Our target is the ribonuclease P protein component from Spirochaetaceae.

Target sequence: MKENLTKNERLGKKSDLNRIFANGNTSKCYGAKILFLKSSLTYSRFAITIVRKFGNAVERNYTKRIFREFFRKQKFSIKESYDIVFVVYPGDFSYQNRLEQFNLLIKRANLVKSH

Starting nanobody, numbered sequentially along the chain: QVQLVESGGGLVQAGGSLRLSCAASGNISGLYLVGWYRQTPGSQRELVATIAMRDGRPAGNTNYVDSVKGRFTISGDNAKNTVYLQMSSLKPEDTAVYYCNLDRLSPSGDEVDDYWGQGTQVTVSS

A model of the two together, with the target as the first chain:
Amino acid sequence: MKENLTKNERLGKKSDLNRIFANGNTSKCYGAKILFLKSSLTYSRFAITIVRKFGNAVERNYTKRIFREFFRKQKFSIKESYDIVFVVYPGDFSYQNRLEQFNLLIKRANLVKSH
Amino acid sequence: QVQLVESGGGLVQAGGSLRLSCAASGNISGLYLVGWYRQTPGSQRELVATIAMRDGRPAGNTNYVDSVKGRFTISGDNAKNTVYLQMSSLKPEDTAVYYCNLDRLSPSGDEVDDYWGQGTQVTVSS
Repeated sequence: MKENLTKNERLGKKSDLNRIFANGNTSKCYGAKILFLKSSLTYSRFAITIVRKFGNAVERNYTKRIFREFFRKQKFSIKESYDIVFVVYPGDFSYQNRLEQFNLLIKRANLVKSH
Repeated sequence: QVQLVESGGGLVQAGGSLRLSCAASGNISGLYLVGWYRQTPGSQRELVATIAMRDGRPAGNTNYVDSVKGRFTISGDNAKNTVYLQMSSLKPEDTAVYYCNLDRLSPSGDEVDDYWGQGTQVTVSS
């Protein structure tokens, strides 16, 4: 089964992001926040938003890339029919720290499939 | 730039009430989330409640952590760029520094402007 994110699985439109910010459920851990909202689609969509004061462009693009990778690799374990946005904050966080943030927020949001 | 000023903290007996205010300076346009967070010494800040705002006015959902549901209410003032946290039935475990946070989504949607106030102390005595 292919693990790539398709363009359909990306939340790219500003109107979608605005809707999730206005209407979504919110949870937080140290270093990141999740907003999520049930949708009518048969699959989940994903976006990353970065605090603008965070680092330089290289650091921000790397952080977006690894969070997309986390979602891509775990998407079949994540509940369908949700629009999901991560808000990522600055800090001295390793790759493993960021993976732990991702996993913790998915769990706190009750977005792990039960089967 | 946006500056946030919290007020309304203080000492209160258990079972009492306080109302916190978070006033934003300047004109804030677009869609943003305002949240109250709290922190005790030695712990990380924890989310208490959020409200979605647009152009200084309430615009959507509120969210609460389970421990404050039914006791705390987050609201916005339509005229004043101010968000309130009404705290009722206060318990000693609500003792913390309370911080106001504002996260404004960039026009492109891929970045957030993040602002924090300096905090206000709430102390609930038994």

Every structure and outcome here is a computed prediction, and none has been tested at the bench.

Round one makes two changes to the binder, A59V in CDR2 and D113N in CDR3, and predicted affinity is lower. A59 only grazes target A22, and valine finds no lasting contact. N113 still lies against target R52 but, being neutral, gives up the salt bridge. Nearby, binder D110 and E111 lose backbone hydrogen bonds to target T49. We can't separate the two changes, and the starting design remains the parent sequence.

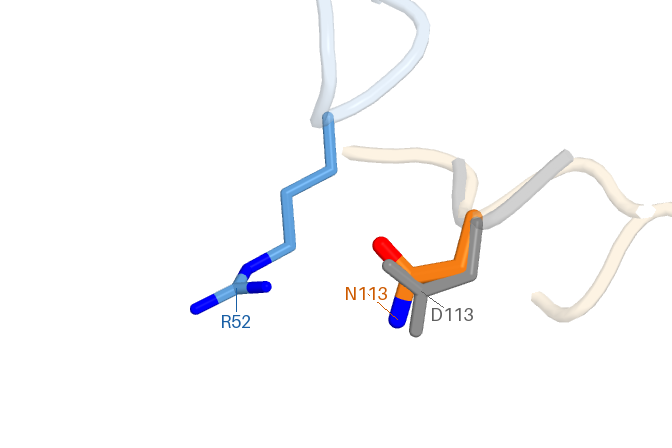
Binder D113N beside target R52, with the old side chain gray, the new one orange and target residues blue. In every panel, a dashed line is a polar contact in that particular model; the text goes by what most predictions agree on, which may be fewer bonds.

Round two combines L33I in CDR1 with V112F in CDR3, a pair strongly disfavored by the calculation, which cannot place the binder reliably. In the parent sequence, L33 rests on target F21 and L35. V112 touches target T49 and V87 while its backbone hydrogen-bonds to I50 and R52. A phenyl ring may crowd that site, but the differently branched isoleucine could also be responsible.

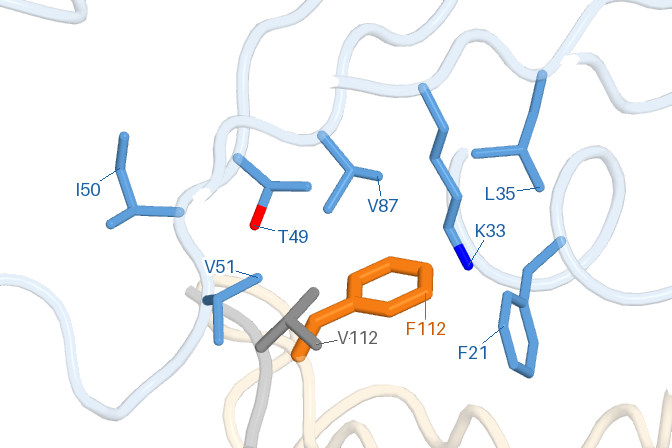
Binder V112F among target F21, T49, I50, V51 and V87.

Next come L31F in CDR1 and D113E, and predicted affinity is lower. L31 covers N18, F21 and A22 on a target helix, whereas phenylalanine misses F21. E113 keeps the salt bridge to target R52, though binder D114 loses its backbone hydrogen bond to target K53. Either change could account for the decline.

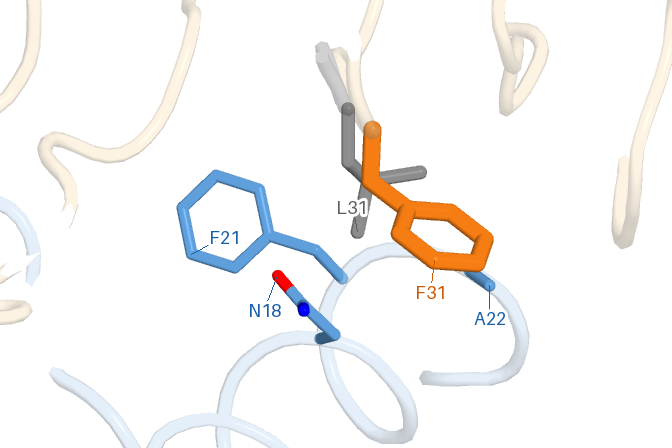
Binder L31F with target N18, F21 and A22.

In round four, D103H in CDR3 is disfavored by the calculation. The aspartate forms a salt bridge with target K33 and a hydrogen bond with Y89. Histidine hydrogen-bonds to K33 and touches F21 and V87, while binder D114 takes over the aspartate's partners. Meanwhile, binder L31 and L33 come away from target F21. I'd infer that the ring both removes a useful charge and disturbs the neighboring leucines.

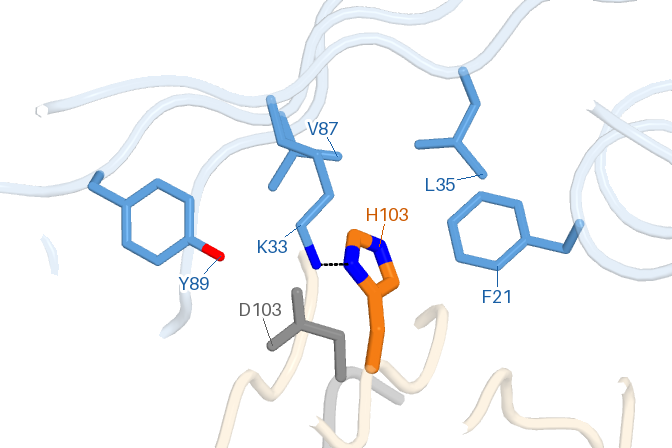
Binder D103H with target F21, K33, L35, V87 and Y89.

With V112I, predicted affinity is about the same. Isoleucine preserves the backbone bonds to target I50 and R52, stays against T49 and trades V87 for F21. The site seems to tolerate a slightly larger aliphatic group without rewarding it, so we keep valine.

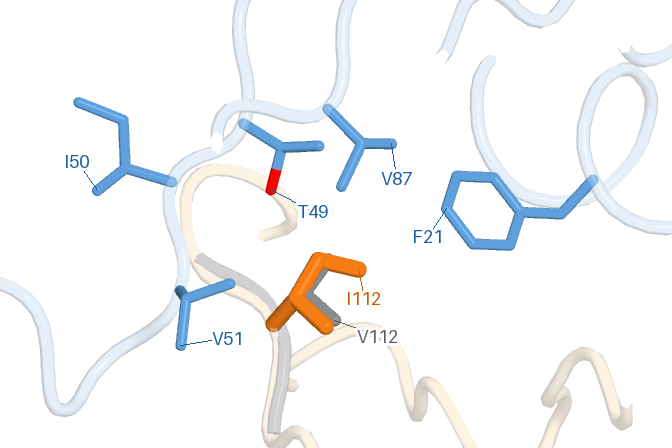
Binder V112I with target F21, T49, I50, V51 and V87.

Round six pairs P107K and D113T, both in CDR3, and the calculation shows no real preference. The backbone hydrogen bond from P107 to target K14 goes, as does the salt bridge to target R52, leaving only glancing contacts. Unless the changes offset each other, neither interaction looks essential. The parent sequence stays as it is.

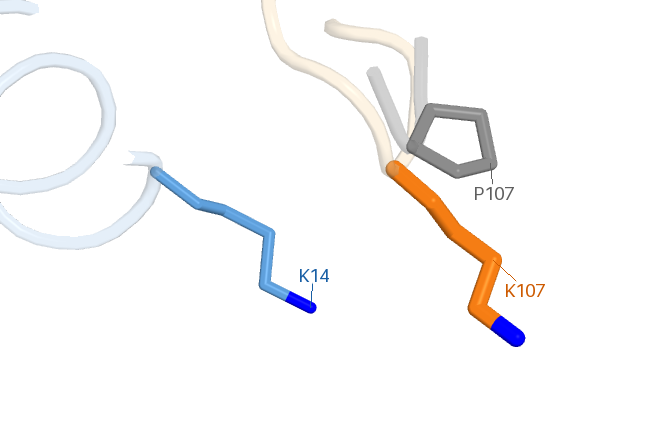
Binder P107K next to target K14.

Now take D103E, for which predicted affinity is higher. Glutamate retains the salt bridge to target K33 and the hydrogen bond to Y89, and also lies against that tyrosine. Some contacts lapse elsewhere, including binder L33 with target L35. Set beside histidine, this suggests that the site prefers an acid, and that an extra methylene improves the fit. E103 enters the parent sequence.

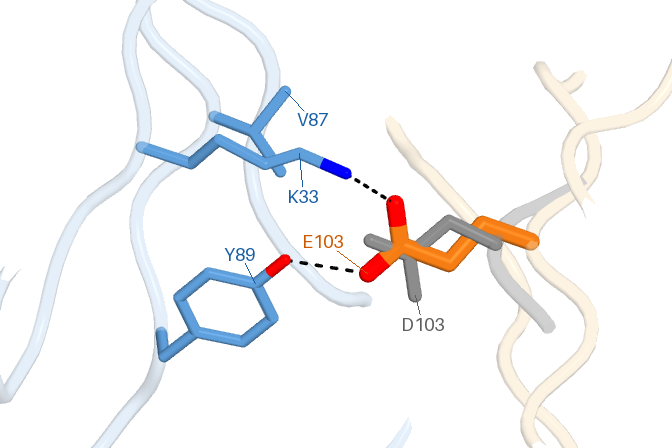
Binder D103E with target K33, V87 and Y89.

Round eight brings L33G together with L105V in CDR3, and predicted affinity is much lower. Glycine has no side chain to offer target F21. L105 spans target K14, L17, F21 and T49, but the shorter valine reaches only F21. Binder L31 and N61 also lose their hold on target A22. Reduced hydrophobic coverage of the helix is a plausible cause, though we can't divide it between the changes.

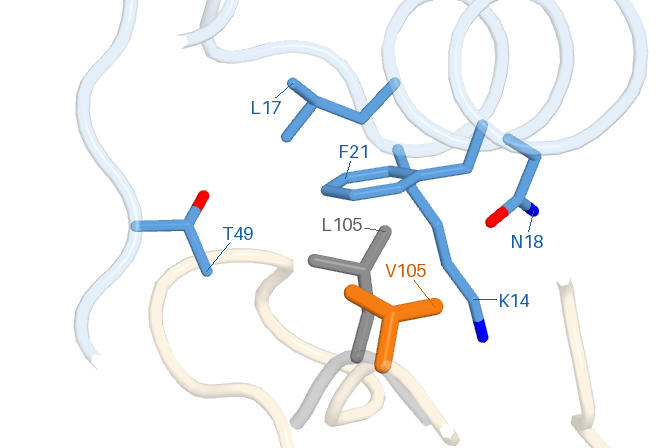
Binder L105V with target K14, L17, N18, F21 and T49.

L31I, in round nine, leaves predicted affinity essentially level. Both isomers touch target N18 and A22, so branching appears to matter little here. Binder N61 gains a hydrogen bond to the backbone of target G24 with no evident benefit, and leucine stays.

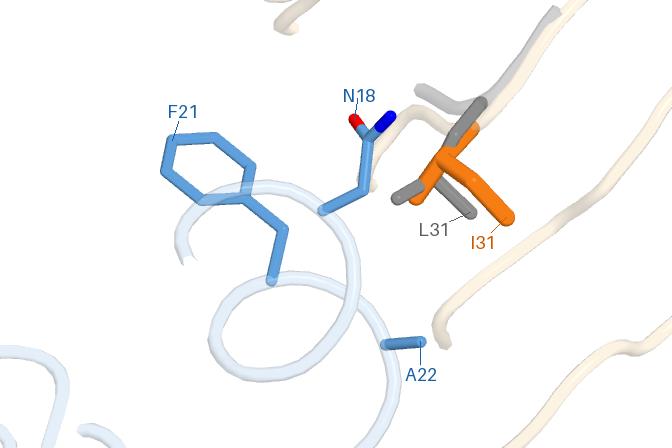
Binder L31I with target N18, F21 and A22.

Round ten, A52L in CDR2, is heavily disfavored, and no trustworthy binding arrangement emerges. The binder's alanine sits directly against target A22. Such a close meeting of methyl groups probably leaves no room for leucine.

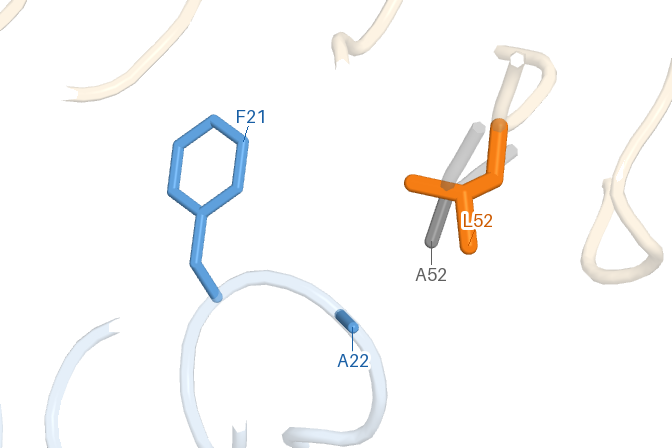
Binder A52L facing target F21 and A22.

Then we have L105E, and predicted affinity is far lower. Glutamate makes a salt bridge to target K14 and still touches F21, but it loses the leucine's contacts with L17 and T49. Notice that a new ion pair need not help. Placing a carboxylate on this greasy patch likely costs more in desolvation and lost packing than the bridge returns.

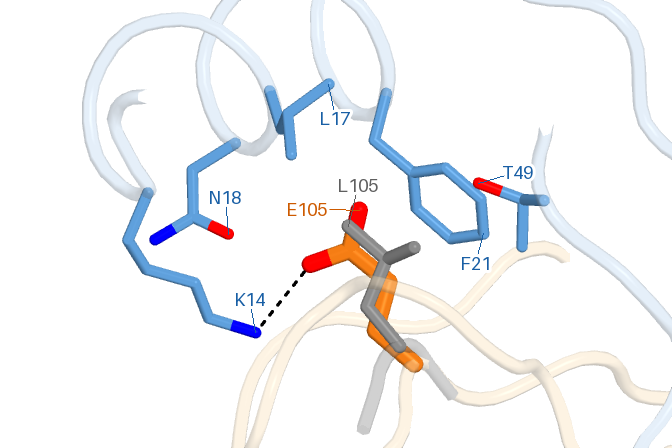
Binder L105E with target K14, L17, N18, F21 and T49.

Round twelve, D114Q in CDR3, is favored by the calculation. In the current parent sequence, D114 merely brushes target V51 and K53, while the longer, neutral glutamine settles against Y89. It may help by adding contact and removing a charge with no firm partner. We carry Q114 forward alongside E103.

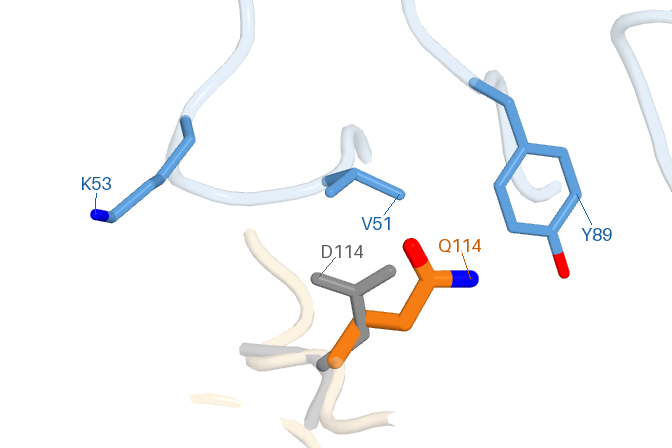
Binder D114Q with target V51, K53 and Y89.

On this new background, round thirteen repeats L31I, and predicted affinity is again about unchanged. Isoleucine now reaches target F21 as well as N18 and A22, and binder L105 picks up target N18. The added contacts bring no clear gain, so L31 remains.

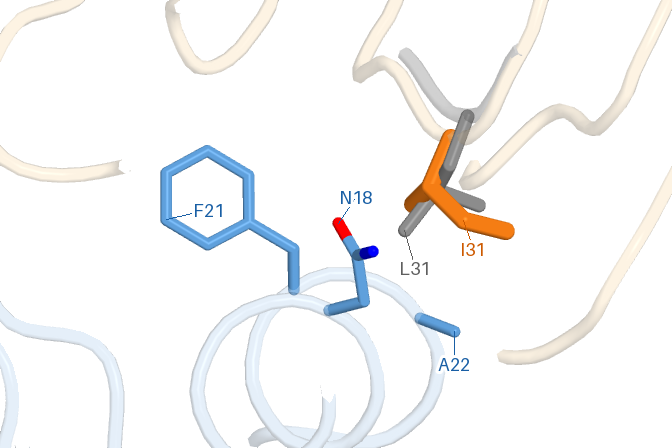
Binder L31I beside target N18, F21 and A22.

With V112D, the calculation strongly disfavors the design and settles on no dependable complex. Valine lies against target T49, right where the binder's backbone pairs with I50 and R52. Since isoleucine is tolerated, the likely problem is a charge in a sheltered spot that suits hydrocarbon.

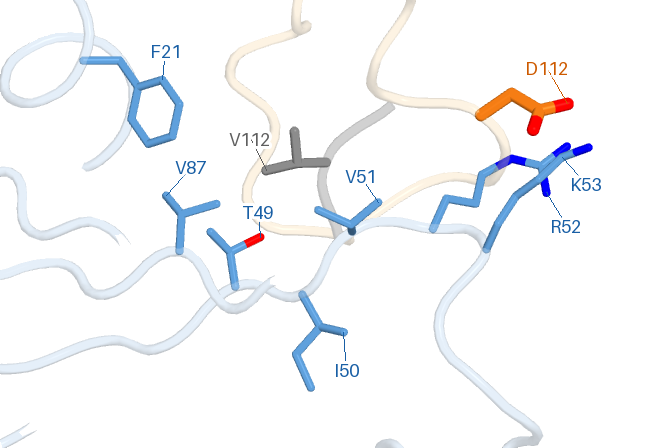
Binder V112D, laid onto the earlier design's pose, with target F21, T49, I50, V51, R52 and V87.

Round fifteen makes G109L and E111M in CDR3, and predicted affinity is higher. Both original residues make backbone hydrogen bonds to target T49, and E111 has a salt bridge to R60. Those give way to L109 resting on target K14 and L17, and M111 lying along R52. Binder V112 gains target F21 and V87, while L105 lets go of K14 and T49. Nonpolar contact seems to outweigh the lost polar bonds, although neither change can be credited alone. Both are kept.

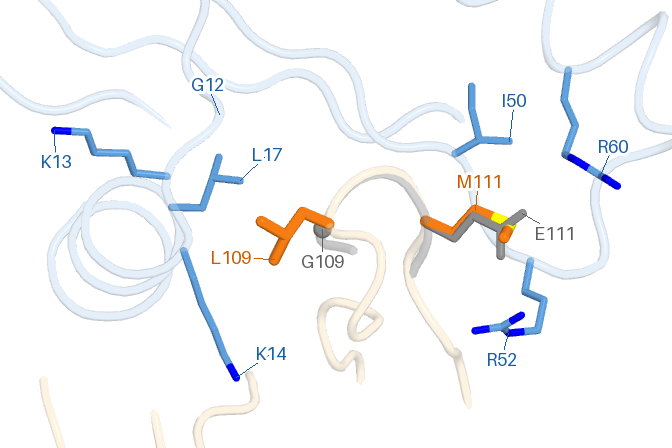
Binder G109L and E111M with target K14, L17, I50, R52 and R60.

That gives our best design, carrying D103E, G109L, E111M and D114Q. Its predicted affinity is much higher than at the start, and its interface is modelled with confidence.

Final sequence: QVQLVESGGGLVQAGGSLRLSCAASGNISGLYLVGWYRQTPGSQRELVATIAMRDGRPAGNTNYVDSVKGRFTISGDNAKNTVYLQMSSLKPEDTAVYYCNLERLSPSLDMVDQYWGQGTQVTVSS

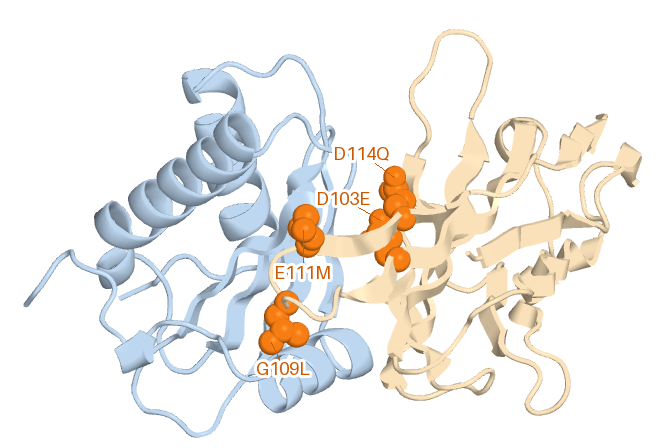
The whole final complex, with the target pale blue, the binder pale orange and the side chains that differ from the start as orange spheres.

So what does this target want? The predictions favor hydrophobic cover for its helix around L17 and F21, supplied by binder L31, L33 and L105, with isoleucine equally acceptable at 31. They favor a small residue at binder 52, facing target A22, and valine or isoleucine at 112, where CDR3 pairs with the backbone of target I50 and R52. Glutamate is preferred at binder 103, against target K33 and Y89, as are glutamine at 114 and, as a pair, leucine at 109 and methionine at 111.

Binder N61 and N63 hydrogen-bond to the target's backbone, and D110 forms a salt bridge with its K64, but these positions are never varied. The bridge from binder 113 appears dispensable. The calculation argues against bulk at 52, histidine at 103 and acids at 105 or 112. Even on a target this rich in lysine and arginine, it favors negative charge only in selected places.